# Mutating a minibinder against a Pseudomonas ANTAR domain-containing response regulator

The target is an ANTAR domain-containing response regulator from Pseudomonas.

Target sequence: EDTLPALDGCFAAIVELEHFASPATLARLEAAGVPLIALTAHETLSQIQRAIELGVTALLNKPITQGSVYTTLMMAIGLRARLAEANRQQAALARRVEAGPLLARTLARLMVERTLTEQQAYEQLRELSMRLNRSVEALCAEFEVDRLGADPRQERQR

Starting binder sequence: MEKVVKIVVEYLQQGGVRLILLFEDKDGNVTVIVEKDDGTYIPYIPADADPDDEVEVEFIPPQ

This is the structural model for those sequences.
Amino acid sequence: EDTLPALDGCFAAIVELEHFASPATLARLEAAGVPLIALTAHETLSQIQRAIELGVTALLNKPITQGSVYTTLMMAIGLRARLAEANRQQAALARRVEAGPLLARTLARLMVERTLTEQQAYEQLRELSMRLNRSVEALCAEFEVDRLGADPRQERQR
Amino acid sequence: MEKVVKIVVEYLQQGGVRLILLFEDKDGNVTVIVEKDDGTYIPYIPADADPDDEVEVEFIPPQ
């Protein structure tokens, strides 16, 4: 079984398409969001199809130059950054769409369980959000699964 | 970045390379890990190292 180093901090990978060791390794890179550049000496239809199925961001043909490697690498990194930003924005919008019903349920539970007015319940959520540096939406999600009812602590970075 | 690209090109031109991984640490230093065709990994090489300097690297085998 391939043993891949921890991918923390990995921002790009270049793979020799004709000799790559493991589809499992490439899948781990894809799951970690690492931009993948394939290197090949011959662009056959089967190798191009394989690169596409593996989620390769860019293809480099041999012979390579410093210019071609630099350009391809910078474009792959830039594309990765743009996709990460787009995904972050989409997740934020999804949370906003879900926030109304989730917040309403959480406030209702707090009002009943803690004998609070709606404003008091919201103020407690806002205060907790600021103290833990977490969004109100995230706290409501945890409360929905009863994790906040037992006062679960959130680990903070050291 | 120009030094990192030079190193990457040198490894690719040597041949026998299956995979190259590029890492950036929290200080902004870039390192390179290369997997050869036989499955061995070449150790971390600090990207801030002058390519003309000798650099002692620790071998970190696959786990």
């Amino acid at each position: 079984e391939d043993t891949l180093p921890a991918l923390d901090g990995c921002f790009a990978a270049i793979v020799e398409l004709e000799h790559f060791a493991s589809p499992a390794t490439l899948a781990r890179l894809e799951a970690a969001g690492v931009p993948l550049i394939a290197l090949t000496a011959h662009e056959t239809l089967s190798q191009i199809q394989r690169a596409i199925e593996l989620g390769v961001t860019a293809l480099l043909n041999k012979p390579i130059t410093q210019g071609s490697v630099y350009t391809t690498l910078m474009m792959a990194i830039g594309l990765r950054a743009r996709l990460a930003e787009a995904n972050r924005q989409q997740a934020a919008l999804a949370r906003r769409v879900e926030a109304g019903p989730l917040l309403a349920r959480t406030l209702a539970r707090l009002m009943v369980e803690r004998t609070l007015t709606e404003q008091q319940a919201y103020e407690q959520l806002r205060e907790l959000s600021m103290r833990l540096n977490r969004s109100v939406e995230a706290l409501c999600a945890e409360f929905e699964v009863d994790r906040l009812g037992a006062d679960p602590r959130q680990e903070r970075q050291r | 970045m120009e030094k990192v690209v030079k190193i990457v090109v040198e490894y690719l031109q040597q041949g026998g390379v299956r995979l190259i991984l590029l890492f950036e640490d929290k200080d902004g230093n870039v390192t390179v890990i290369v997997e050869k065709d036989d499955g061995t990994y070449i150790p971390y090489i600090p990207a801030d190292a002058d390519p003309d300097d000798e650099v002692e690297v620790e071998f970190i085998p696959p786990q």

All structures and binding effects here are computed, and would need experiments to confirm them.

## 1. E35R+Q63A

E35R+Q63A is expected to leave binding about as it is. The binder's Glu35, on strand 2, only grazes target Ala21, whereas the positively charged Arg35 forms a salt bridge with target Asp2. Binder position 63, the chain's end, has no lasting contact either way. Elsewhere, binder Met1 loses target Phe11 and binder Arg18 loses target Ala21, which may offset the new bridge. The starting design remains the parent, the best design so far and the basis of the next trial.

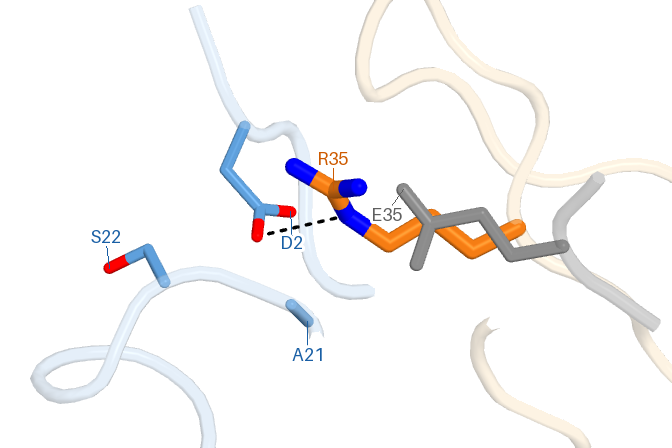
E35R near target Asp2, Ala21 and Ser22, with the old side chain gray, the new one orange and target residues blue. Each close-up shows one of several predicted models, with close polar atoms joined by dashes; the discussion ignores those that don't recur across predictions.

## 2. F23L

With the parent as the baseline, F23L sharply lowers predicted affinity. The binder's Phe23, on strand 1, lies against the target loop from Leu7 to Cys10. Leucine is still hydrophobic but lacks the flat ring, and may fit this loop poorly. That is an inference, because the variant cannot be placed reliably on the target. Phe23 stays.

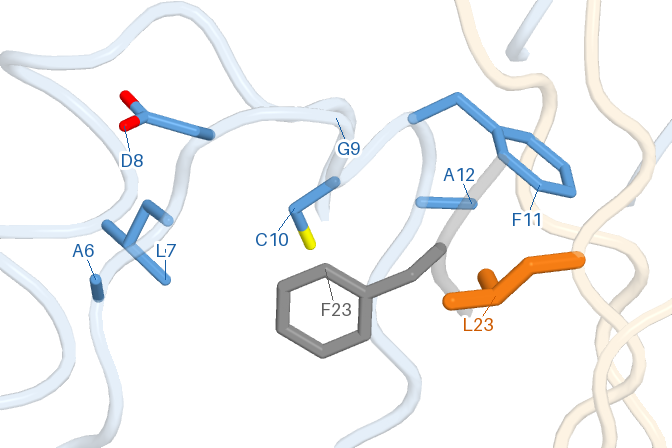
F23L laid onto the parent's pose, beside target Leu7, Asp8, Gly9 and Cys10.

## 3. L19S+I20K

If L19S+I20K is applied, binding is predicted to fall steeply. On the parent's strand 1, Leu19 rests against target Val15, and Ile20 makes a backbone hydrogen bond with target Ile14. The variant has no dependable bound pose and is dropped. Putting polar and charged groups beside this hydrophobic target strand is plausibly costly, though the two mutations cannot be judged separately.

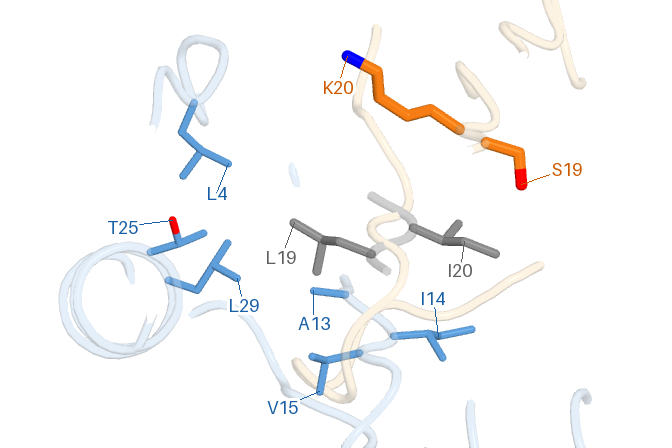
L19S+I20K overlaid on the parent's pose, near target Ala13, Ile14, Val15 and Leu29.

## 4. V9Y+V17P

Assuming the binder acquires V9Y+V17P, the modelled complex is about as stable as before. Val9, on the binder's helix, touches target Ile64, Gln66 and Val69; the larger tyrosine keeps these and adds Thr65. Binder loop position 17 just brushes target Glu16 as either residue. Other contacts come and go, with no evident net benefit. There appears to be room for a ring at position 9, but the parent is unchanged.

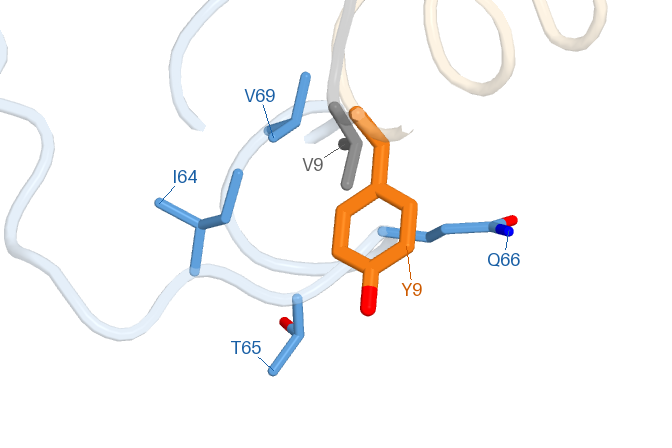
V9Y with target Ile64, Thr65, Gln66 and Val69.

## 5. E35L+Y41D

E35L+Y41D seems to diminish predicted affinity greatly. The binder's Tyr41, on strand 3, hydrogen-bonds to the backbone of target Thr3 and lies against target Pro5, while binder Glu35 hardly reaches the target. Aspartate has neither tyrosine's reach nor its ring, and leucine removes a charge. Either could matter, and no trustworthy pose emerges to tell them apart. Both are discarded.

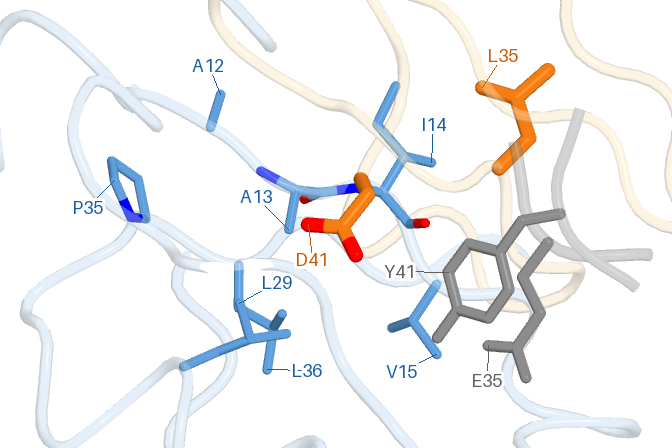
E35L+Y41D laid onto the parent's pose, with target Ala12 to Val15, Leu29, Pro35 and Leu36.

## 6. M1L+R18G

Applied to this binder, M1L+R18G is predicted to be roughly neutral. At the binder's N-terminus, Leu1 keeps methionine's contacts with target Tyr70 and Met74 but loses Phe11. On strand 1, binder Arg18 has a backbone hydrogen bond to target Glu16 and lies along His19, Phe20 and Ala21; Gly18 makes only faint contact.

Some further contacts fade, but the binder's Glu2, Val4 and Val8 now meet target Tyr70, Phe11 and Ile14, respectively, which may compensate. Neither mutation is kept.

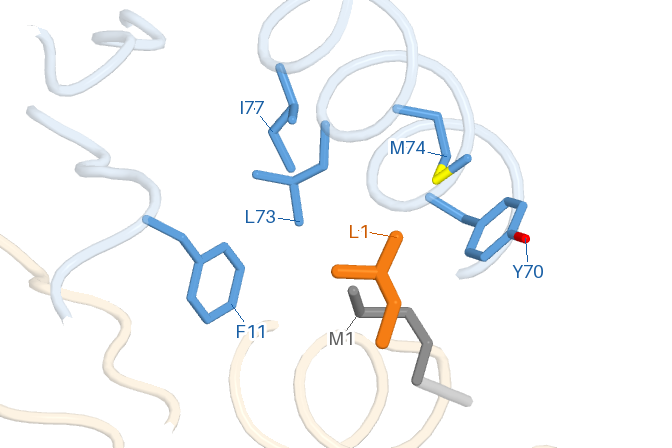
M1L among target Phe11, Tyr70, Leu73 and Met74.

## 7. I20T

I20T is expected to weaken binding severely. Binder Ile20 bonds to target Ile14 through its backbone, which threonine could also do in principle, yet the variant finds no convincing pose. Threonine retains the beta-branching that suits a strand but is smaller and polar. Isoleucine's hydrophobic bulk may therefore help hold the strand in place. The parent stands.

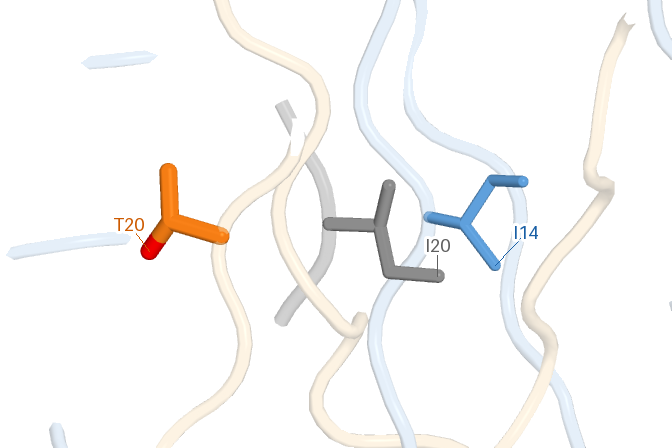
I20T overlaid on the parent's pose, next to target Ile14.

## 8. I20L+L22Y

Compared with the parent, I20L+L22Y lowers computed affinity by a wide margin. Binder Leu22, on strand 1, makes backbone hydrogen bonds with target Phe11 and Ala12 and nestles against both and Leu73. Tyrosine may be too large or polar for that spot, while leucine at binder position 20 changes the branching opposite target Ile14. With no reliable pose, the loss cannot be assigned to either, and both are dropped.

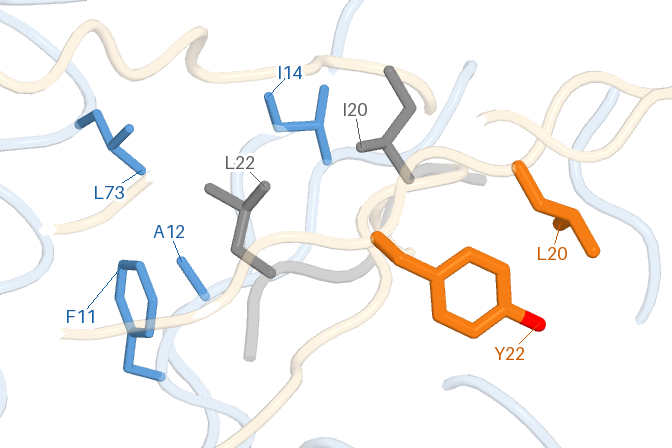
I20L+L22Y laid onto the parent's pose, with target Phe11, Ala12, Ile14 and Leu73.

## 9. E35N

If the binder takes on E35N, predicted binding goes far down. Binder Glu35 only skims target Ala21, and the variant has no credible pose, so contacts do not explain this. Arginine is tolerated here in trial 1, which suggests that a long, charged side chain suits this strand better than short, neutral asparagine. Glu35 is retained.

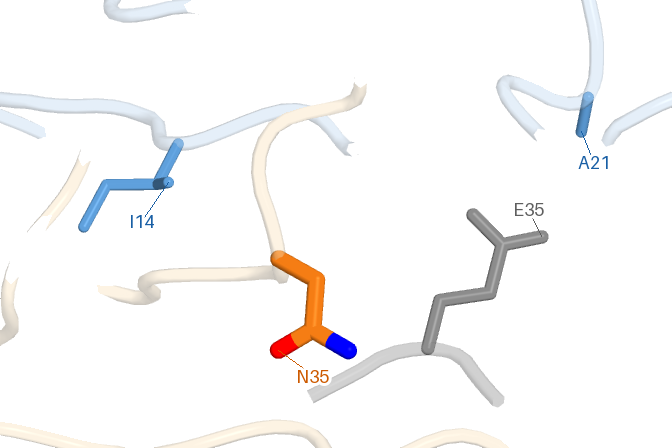
E35N overlaid on the parent's pose, with target Ile14 and Ala21.

## 10. I20N

With I20N in the binder, the complex is predicted to be much less stable. The parent's backbone pairing with target Ile14 gives way to an uncertain placement. Asparagine is polar and generally a poor strand former. Like threonine, it points to a need for hydrophobic bulk at binder position 20, and it is rejected.

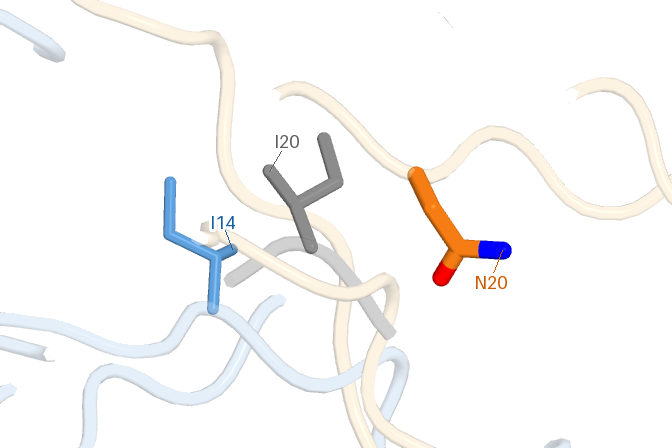
I20N laid onto the parent's pose, beside target Ile14.

## 11. L22Q

L22Q appears to cut modelled affinity drastically. It puts a polar amide where binder Leu22 meets the nonpolar side chains of target Phe11, Ala12 and Leu73. No firm pose results, but burying an amide without hydrogen-bond partners is a likely cost, as it would be for tyrosine's hydroxyl in trial 8. Leu22 stays.

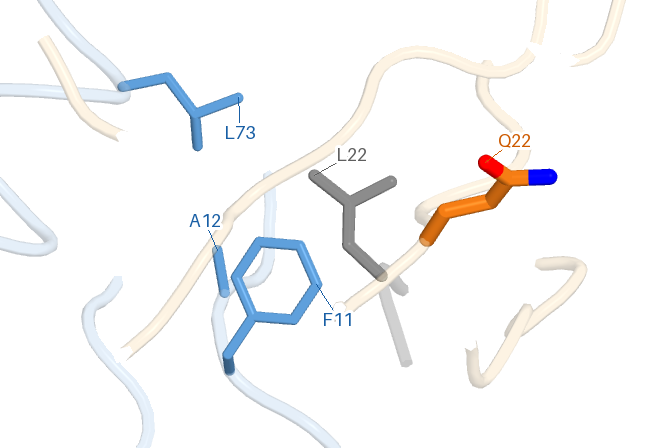
L22Q overlaid on the parent's pose, with target Phe11, Ala12 and Leu73.

## 12. V8I+Q13N

In this binder, V8I+Q13N is predicted to make little difference to binding. Both positions lie on the helix. Binder Val8 lightly touches target Ile14 and Val69, and isoleucine's extra carbon firms up those contacts. Binder position 13 only grazes target Ile64 before and after. The closer packing brings no apparent reward, so the parent is unchanged.

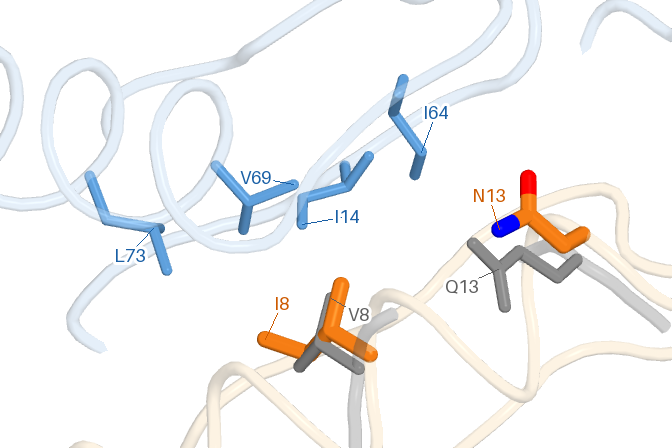
V8I+Q13N with target Ile14, Ile64, Val69 and Leu73.

## 13. V5T

V5T is expected to improve binding. On the binder's helix, Val5 sits against target Gln66, Val69 and Tyr70, and Thr5 keeps the same partners. Threonine has nearly valine's shape, with a hydroxyl replacing one methyl, and may better suit the partly polar surroundings of Gln66 and Tyr70. No new hydrogen bond appears, however, so the contacts leave the gain unexplained. This variant becomes the parent.

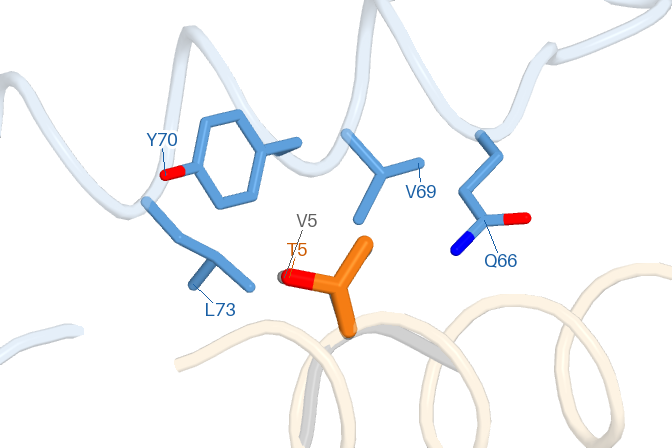
V5T with target Gln66, Val69, Tyr70 and Leu73.

## 14. V9T

Against the new parent, V9T keeps predicted affinity near baseline. Binder position 9 still meets target Gln66 and Val69 but trades Ile64 for Thr65. Meanwhile, binder Gln13 gains a hydrogen bond to the backbone of target Ile64. The lost hydrophobic contact and the new polar one may roughly cancel. The parent remains the V5T design.

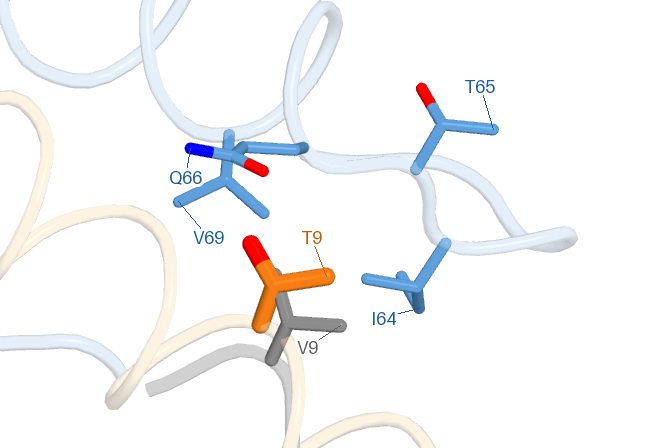
V9T with target Ile64, Thr65, Gln66 and Val69.

## 15. V8L

If V8L is introduced, computed binding goes down. In this parent, Val8 touches target Val69; Leu8 also reaches target Ile14, and binder Leu19 picks up target Leu29. These added contacts do not account for a loss. Since isoleucine is tolerated in trial 12, albeit in a different background, leucine's shape is a likelier cause than its size. Val8 is kept.

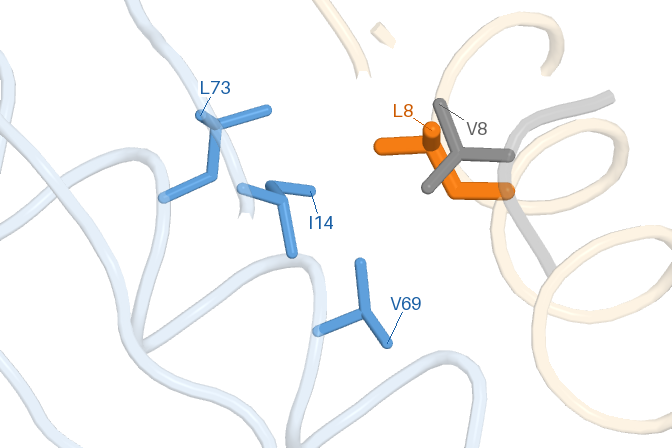
V8L with target Ile14, Val69 and Leu73.

## 16. F23N

Assuming the binder acquires F23N, the predicted complex is about as stable as the parent's. Binder Asn23 gives up the ring's contacts with target Leu7 and Asp8, keeps Gly9 and Cys10, and adds a hydrogen bond to the Cys10 backbone. That bond may make up for the lost packing. Leucine in trial 2 offers neither ring nor side-chain hydrogen bond, though its parent also differs. F23N is not carried forward.

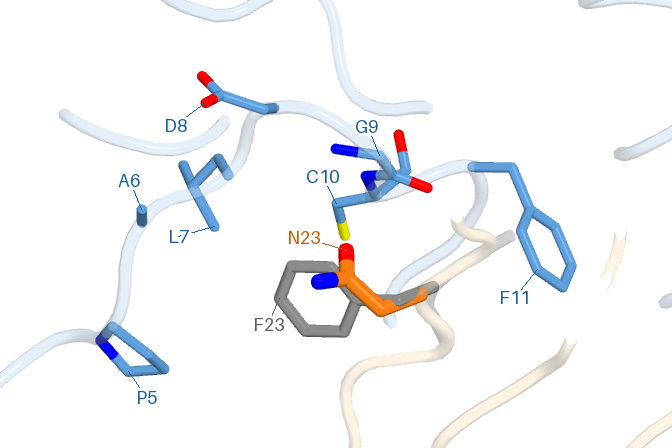
F23N beside the target stretch from Pro5 to Phe11.

## 17. V9T+Y44R

V9T+Y44R seems to enhance predicted affinity. As in trial 14, binder Thr9 meets target Thr65, Gln66 and Val69, and binder Gln13 bonds to the backbone of target Ile64. Binder position 44, on strand 3, has no lasting target contact as tyrosine or arginine, and binder Tyr41 loses its packing against target Thr3.

V9T alone is neutral on this same parent, so the gain appears to need Y44R, either by itself or together with Thr9. The contacts do not show why. Both mutations are kept.

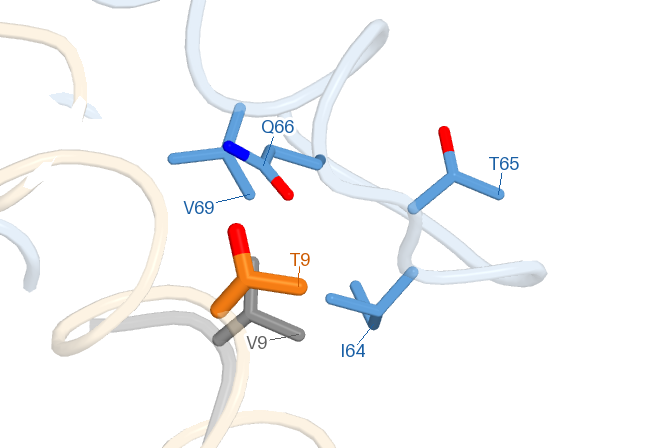
The V9T mutation of this pair, with target Ile64, Thr65, Gln66 and Val69.

## The final design and what the target wants

The best design overall is V5T+V9T+Y44R. It is predicted to bind far better than the starting design, and its interface is modelled with confidence.

Final binder sequence: MEKVTKIVTEYLQQGGVRLILLFEDKDGNVTVIVEKDDGTYIPRIPADADPDDEVEVEFIPPQ

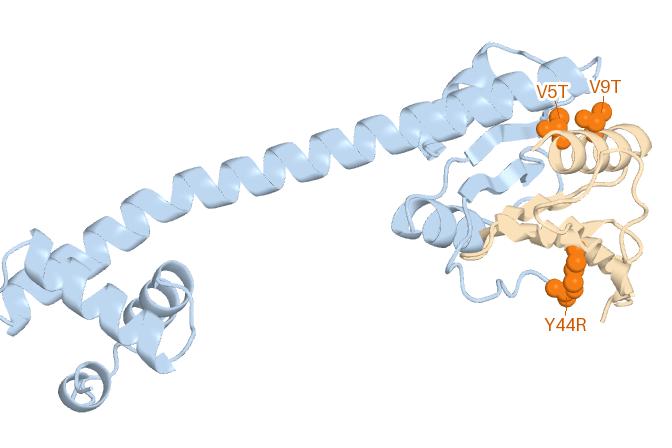
The final complex, with the target pale blue, the binder pale orange and the V5T+V9T+Y44R side chains as orange spheres.

The predictions favor a binder strand that pairs with the target's backbone: binder Arg18 with target Glu16, Ile20 with Ile14, Leu22 with Phe11 and Ala12, and Glu24 with Gly9. Its central side chains are hydrophobic, and the case is clearest for isoleucine at 20 and leucine at 22. Binder position 23 accepts either phenylalanine covering the target loop or asparagine bonding to its backbone.

On the binder's helix, which faces the target between Ile64 and Tyr70, the predictions favor small beta-branched residues: threonine at 5, valine at 8, and threonine at the fairly permissive position 9 when accompanied by Arg44. They argue against polar residues at binder positions 20 and 22, leucine at 8 or 23, and asparagine at 35, and they give no reason to add bulk simply to touch more of the target.